Researcher: The target is the insertion element IS150 protein InsJ-like helix-turn-helix domain-containing protein from Bacillota.

Target sequence: MTKYNFEFKKKVVLEYINENISIRSLAKKYDIKSHNNIEIWVAKYKKYGDDGLYRSRKNEEYPFEKKIYVVELYLTSELSYNDLALQEGINNPALICNWVNRFRVAGPDALRERRKGRKILMAKIT

Starting minibinder: SPPIDIAEFERRVRRVLRHLKEEYPAFRVRAIRIRRLGPQVLDVEVEYTTRRGRYVYRGIFDLEEERRKAELSFFLQLYMGINAILAAQ

Structure prediction before any mutation:
Amino acid sequence: MTKYNFEFKKKVVLEYINENISIRSLAKKYDIKSHNNIEIWVAKYKKYGDDGLYRSRKNEEYPFEKKIYVVELYLTSELSYNDLALQEGINNPALICNWVNRFRVAGPDALRERRKGRKILMAKIT
Amino acid sequence: SPPIDIAEFERRVRRVLRHLKEEYPAFRVRAIRIRRLGPQVLDVEVEYTTRRGRYVYRGIFDLEEERRKAELSFFLQLYMGINAILAAQ
């Protein structure tokens, strides 16, 4: 997998948006082997702004049941974090490490979705 | 459904215990006793030692109950139950 840093991705995306240069031409200009990368960067930038272009996932959320399932699978198998991330479609193996460590310290409640305004509003209504 | 494969089940138990051993150097597994109570039901005992003495974790694995549990499977309960003792040492 070819690695591109945030600054490079943003340069390419802004050039596409601001200068009306085709993705194919940008891939050739910057020697990007797959122009699909640029399509993905543009889509993510349009939806998430700068956050969509960072290499490392942040705030990628999985359902509580998925996190618990993955923690159990880790604890009951010989799979590494990397193997498990690949197998279970988790974007970053470091997320699994984080979930396992949180589970070790505080049990399943540590893996629940953090309280947000939505949850507080639901509690006030009911 | 076919009866639980006890050898495979014990392998999963041992994997959980290995993670605990990696976290707590004084933790030592002394015995794992698995008794079949039914095709899908196992009586599980894990005897272990720490610096402070000898302990036994007891649990029942019941596949029908496992299918209803979303948060606390048998293996997660095994981990948490022993971890609570080890963390308090």

Modeller: All structures and binding effects here are computed predictions, not laboratory measurements.

Researcher: The first round makes L76Q and Y79M in binder helix 3. L76 touches target E72 and F103, while Y79 lies against target L75, F103 and R104, hydrogen-bonding to the last. If built, would this variant beat the starting design at binding?

Modeller: Probably not; it is predicted to fall far short, with no reliable bound arrangement. Losing hydrophobic cover over target F103 may be why, though neither substitution can be blamed alone.

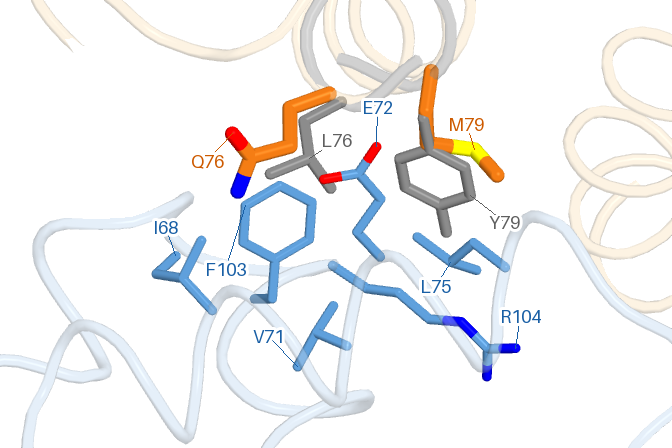
L76Q and Y79M overlaid on the earlier pose near target E72, L75, F103 and R104, with old side chains gray, new ones orange and target residues blue. These views use one predicted model apiece and draw its polar contacts as dashes; only those that persist from model to model count as bonds in the text.

Researcher: In binder helix 1, R18 forms a salt bridge with target E78. Does R18D leave the target more firmly bound?

Modeller: No, about as firmly in the prediction, so the starting design remains the incumbent. D18 makes no lasting contact, which suggests the bridge is dispensable.

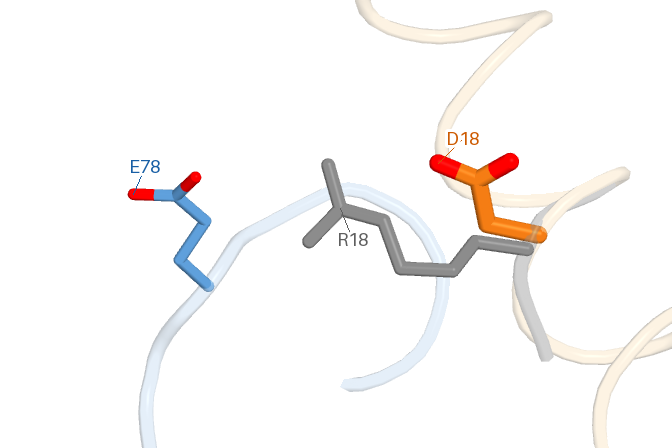
R18D beside target E78.

Researcher: Binder R15 rests against target T76 and S77. Tell me whether R15S gains or loses affinity.

Modeller: It gains a great deal of predicted affinity and becomes the incumbent. Serine keeps those contacts and hydrogen-bonds to the backbone of target L75 and S77, while binder H19 gains a bond to the L75 backbone. A small side chain probably lets helix 1 settle against the end of the target helix.

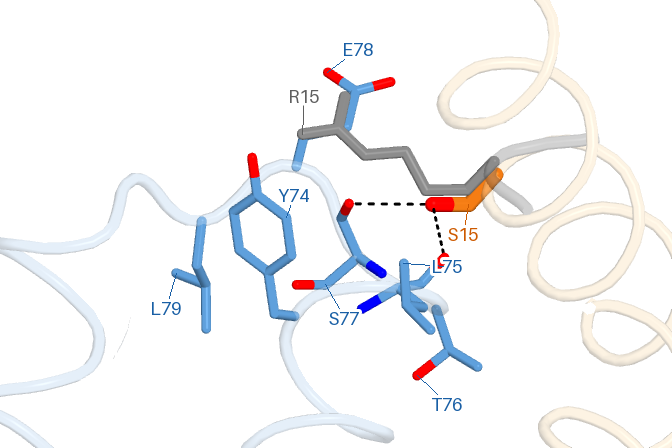
R15S with target L75, T76, S77 and E78.

Researcher: Next to that serine, binder V16 touches target L75 and T76 and shares a backbone hydrogen bond with L75. Do S15Q and V16Y together leave affinity intact?

Modeller: No, predicted affinity drops sharply, and no credible complex emerges. Both substitutions add bulk, so crowding is plausible.

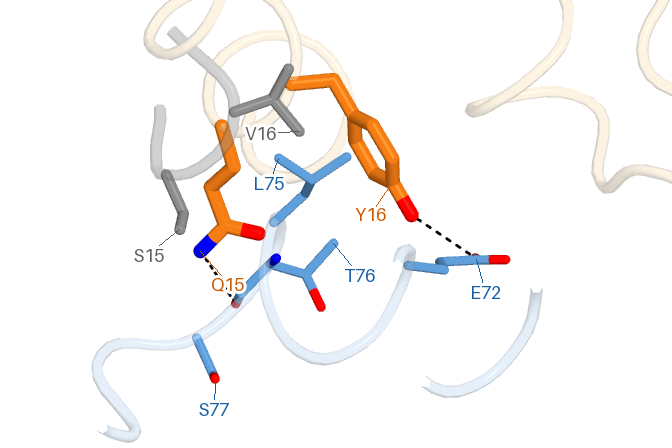
S15Q and V16Y near target E72, L75, T76 and S77.

Researcher: S15R replaces the backbone-bonding serine, and E71I replaces a binder loop residue salt-bridged to target R112. Would this pair beat the incumbent?

Modeller: Probably not; it is computed to be far weaker. I71 touches target F64. R15 still meets target T76 and S77, but the hydrogen bonds that came with serine disappear. Undoing the earlier gain could explain the loss, although E71I is not tested separately.

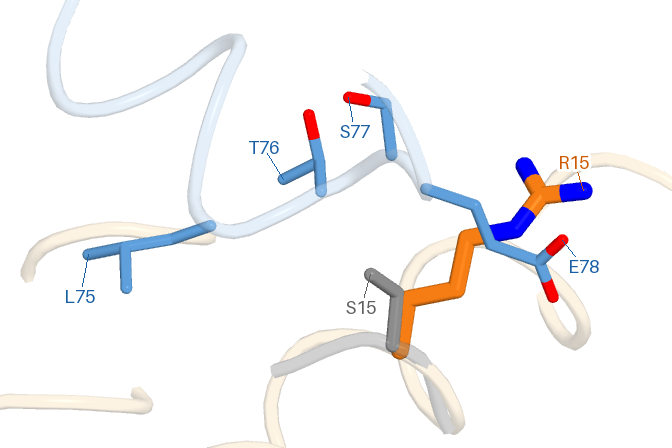
S15R with target L75, T76, S77 and E78.

Researcher: I'm curious whether S15T, which keeps a hydroxyl where serine bonds to the target backbone, gives a firmer hold.

Modeller: No, the modelled hold is much weaker. Threonine touches target T76 and S77 without those bonds, and binder R18 and H19 lose backbone bonds too. Even an extra methyl group seems to disturb how the helix sits.

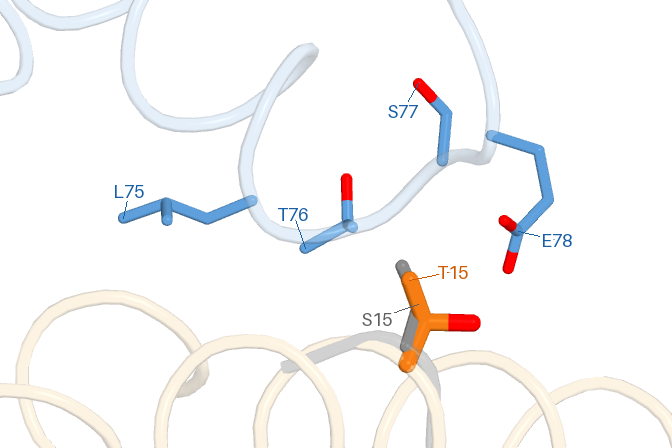
S15T beside target L75, T76, S77 and E78.

Researcher: Does V16Y alone, replacing the valine against target L75 and T76, gain or lose affinity?

Modeller: It loses heavily in the prediction, with no dependable pose. The ring is probably too large for this spot, and could by itself account for the result with S15Q.

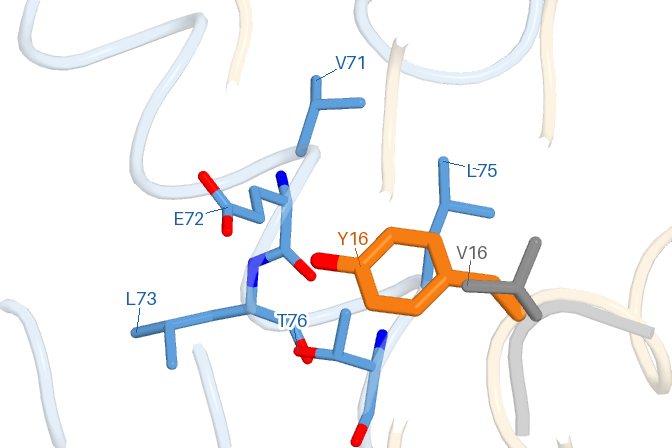
V16Y overlaid on the earlier pose near target E72, L75 and T76.

Researcher: Binder E23 forms a salt bridge with target R104, and binder L72 touches target F103 and P108. Do E23Y and L72N leave affinity intact?

Modeller: Yes, predicted affinity is about the same, and neither is kept. Y23 lies against target R104 and hydrogen-bonds to target N101, while N72 has no steady partner. Gains may offset losses, or both positions may be tolerant.

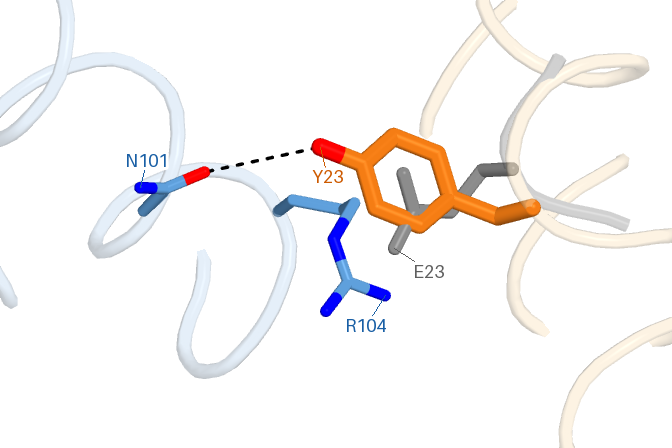
E23Y with target N101 and R104.

Researcher: Suppose E71Y were built, replacing the glutamate paired with target R112. Would it beat the incumbent?

Modeller: Probably not; they are predicted to be even, so the incumbent stays. Tyrosine rests on target F64 and P108, apparently trading the salt bridge for packing at no net benefit.

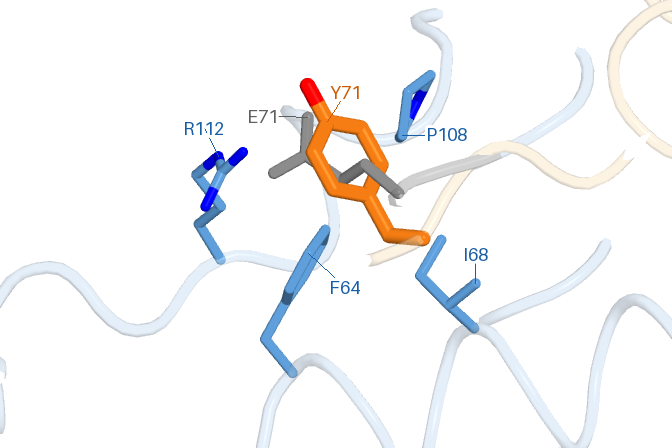
E71Y among target F64, I68, P108 and R112.

Researcher: In binder helix 3, M80 touches target F103 and P108, and N83 hydrogen-bonds to the backbone of target R104. Do M80W and N83K hold the target more firmly?

Modeller: No, less firmly, as modelled. K83 keeps the backbone bond. W80 leaves target P108 and spreads across F103, R104, A106 and G107, while binder Y79 loses its bond to R104. The bulky indole may fit less well than flexible methionine, but the new lysine could also contribute.

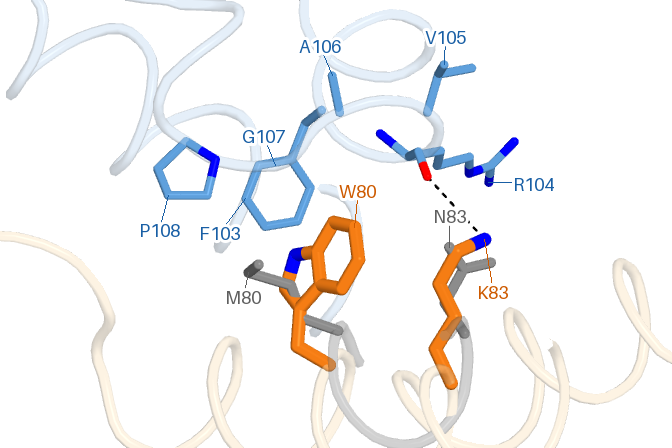
M80W and N83K along target F103 to P108.

Researcher: Tell me whether V16W gains or loses affinity, again where valine meets target L75 and T76.

Modeller: It is expected to lose a great deal, and the binder finds no convincing placement. As with tyrosine, a large aromatic side chain seems to lack room.

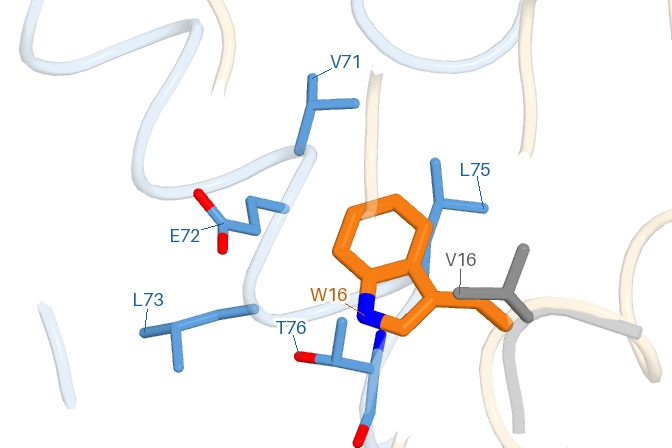
V16W overlaid on the earlier pose near target E72, L75 and T76.

Researcher: Does S15K, removing the hydroxyl bonded to target L75 and S77, leave affinity intact?

Modeller: No, computed affinity falls steeply. Lysine forms a salt bridge with target E78, but serine's backbone bonds go, as does the one from binder H19 to target L75. A favorable charge apparently cannot make up for a poorer fit.

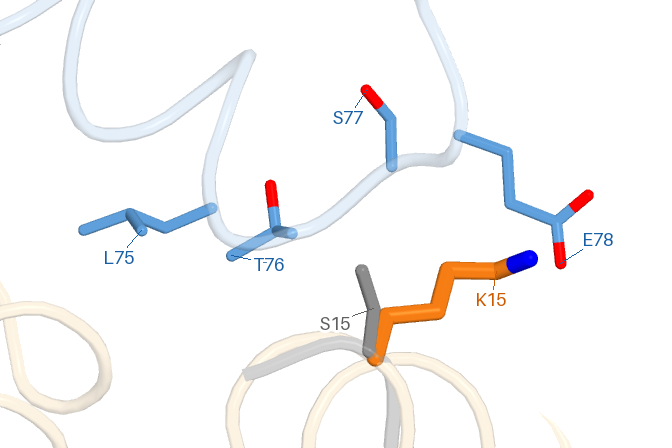
S15K with target L75, T76, S77 and E78.

Researcher: Binder L76 sits against target E72 and F103. Would an L76F variant outbind the incumbent?

Modeller: Probably not; the prediction puts it far behind. The ring additionally reaches target I68, V71 and L75, yet binder N83 loses its bond to target R104. It may wedge helix 3 out of position, so touching more residues need not mean fitting better.

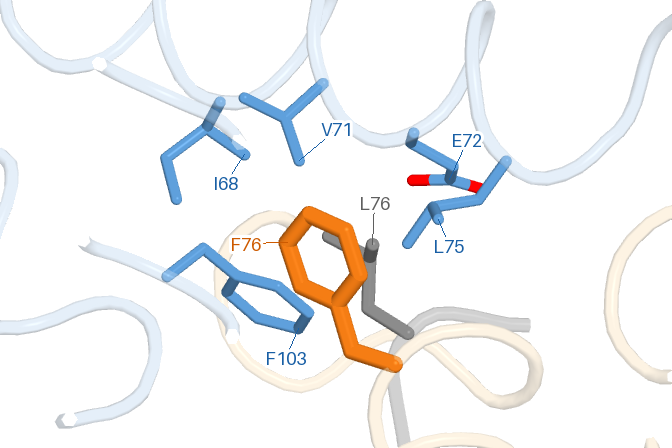
L76F among target I68, V71, E72, L75 and F103.

Researcher: I'm curious whether E71N, changing the loop's salt-bridge partner for target R112, binds the target more firmly.

Modeller: Yes, more firmly in the prediction, and it joins S15 in the incumbent. N71 has no steady target contact, so the contacts don't explain the gain. Asparagine might suit the loop's shape.

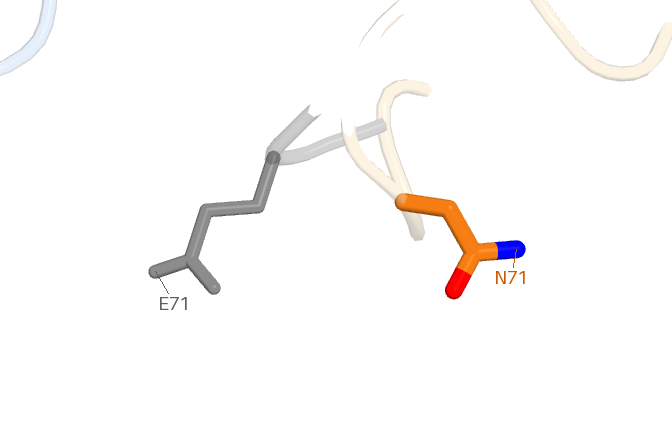
E71N with the old binder overlaid on the new pose and no target residue close enough to draw.

Researcher: Binder R12 touches target T76, while binder H19 lies against target Y74 and L75 and bonds to the L75 backbone. Do R12N and H19Q together gain or lose affinity?

Modeller: They lose much predicted affinity, leaving no trustworthy pose. Helix 1 may need these contacts to anchor it, but each substitution's share is unknown.

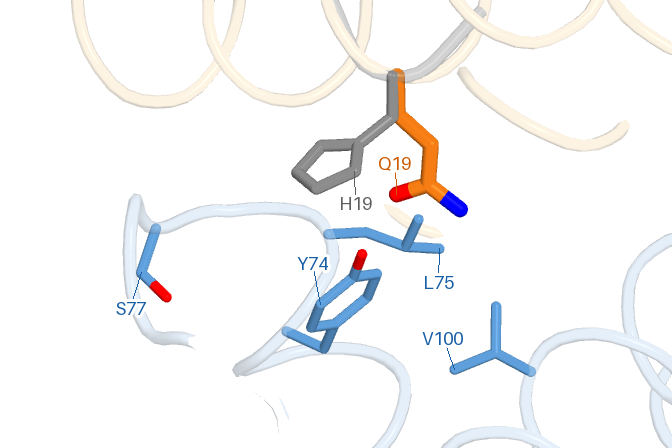
H19Q overlaid on the earlier pose near target Y74, L75, S77 and V100.

Researcher: Binder F75 touches target T76, as does the backbone-bonding S15. Is affinity intact with S15D and F75M?

Modeller: No, modelled affinity drops greatly, and the bound arrangement is uncertain. Aspartate cannot normally donate a hydrogen bond and may be repelled by target E78, though losing the phenylalanine ring could matter too.

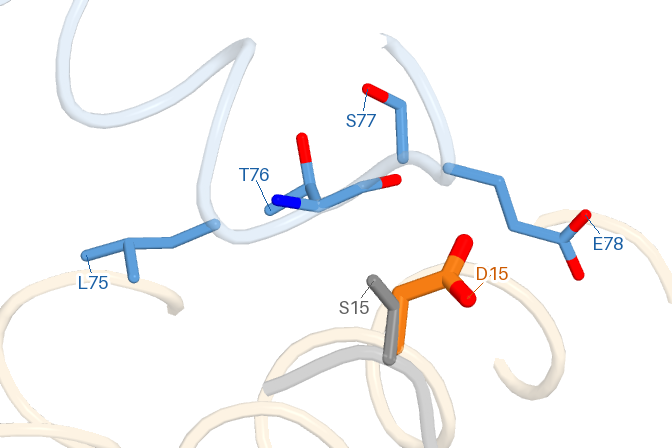
S15D beside target L75, T76, S77 and E78.

Researcher: In the incumbent, V16 shares a backbone hydrogen bond with target L75. If V16L were built, would it bind better?

Modeller: Probably not; they are expected to be even, so valine stays this round. Leucine keeps the bond and seems to fit where the aromatics do not. Binder R12 and F75 gain contacts with target E72, while S15 loses its bonds to the target backbone. These changes may cancel, or serine's size may matter more than its bonds.

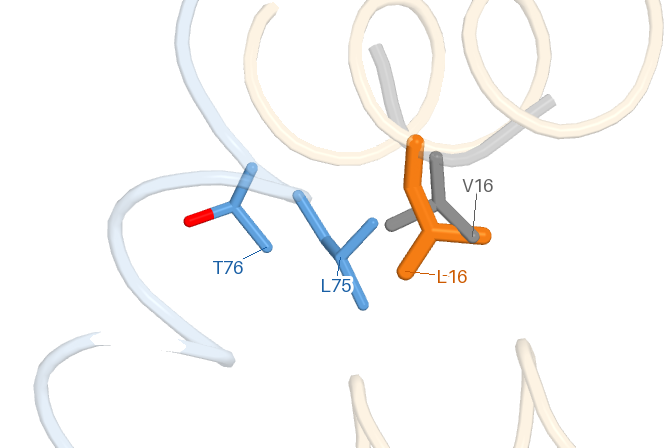
V16L with target L75 and T76.

Researcher: Binder H19 contacts target Y74 and L75 and bonds to the latter's backbone. Does H19F leave the target more firmly bound?

Modeller: No, less firmly, by prediction. Phenylalanine keeps the packing and reaches target R104, but cannot make the hydrogen bond, and binder N83 loses its bond to R104. The position seems to need histidine's polarity as well as its ring.

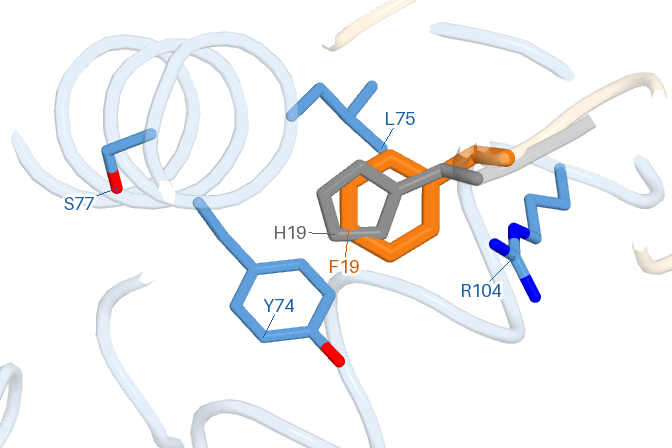
H19F among target Y74, L75, S77 and R104.

Researcher: V16L now comes with F61K. Binder V16 has its backbone bond to target L75, while F61, in binder strand 3, has no steady target contact. Does the pair gain or lose affinity?

Modeller: It gains predicted affinity, and both substitutions are kept. L16 retains the bond and touches target T76. Binder R12 gains a salt bridge to target E72 and a hydrogen bond to T76, while S15 loses its backbone bonds and H19 its bond to target L75. Since V16L alone is neutral, F61K appears to make the difference, at least alongside leucine. K61 makes no steady contact, so its effect is presumably indirect.

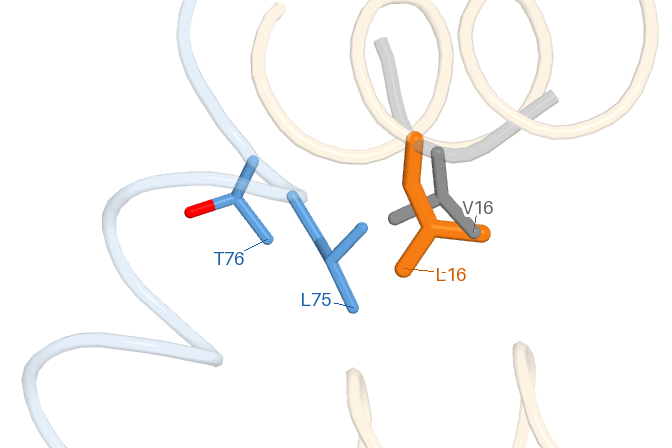
V16L beside target L75 and T76.

Researcher: Which design is best overall?

Modeller: The one carrying R15S, V16L, F61K and E71N, which has a confidently modelled interface and is predicted to bind far better than the start.

Its sequence is: SPPIDIAEFERRVRSLLRHLKEEYPAFRVRAIRIRRLGPQVLDVEVEYTTRRGRYVYRGIKDLEEERRKANLSFFLQLYMGINAILAAQ

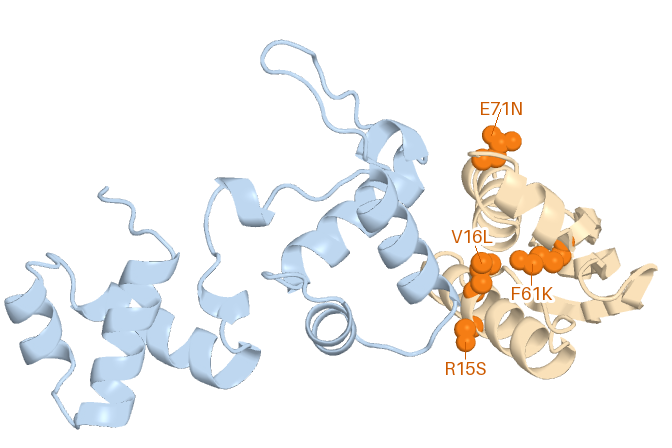
The final complex, with the target pale blue, the binder pale orange and side chains that differ from the start as orange spheres.

Researcher: What does this target want from a binder?

Modeller: The predictions favor a binder helix seated closely against target Y74 to E78. That means serine at binder position 15, valine or leucine at 16, and histidine at 19 to both pack and hydrogen-bond. Binder R12, R18 and E23 add salt bridges to target E72, E78 and R104, though the last two bridges appear replaceable.

On binder helix 3, they favor hydrophobic L76, Y79 and M80 around target F103, with F75 against target T76 and N83 bonding to the backbone of target R104. Asparagine at binder position 71 and, alongside L16, lysine at 61 seem to help without steady contact.

They disfavor anything larger than serine at 15, large aromatics at 16, and phenylalanine at 19 or 76. At these closely fitting positions, matching size and polarity appears to count for more than adding contacts.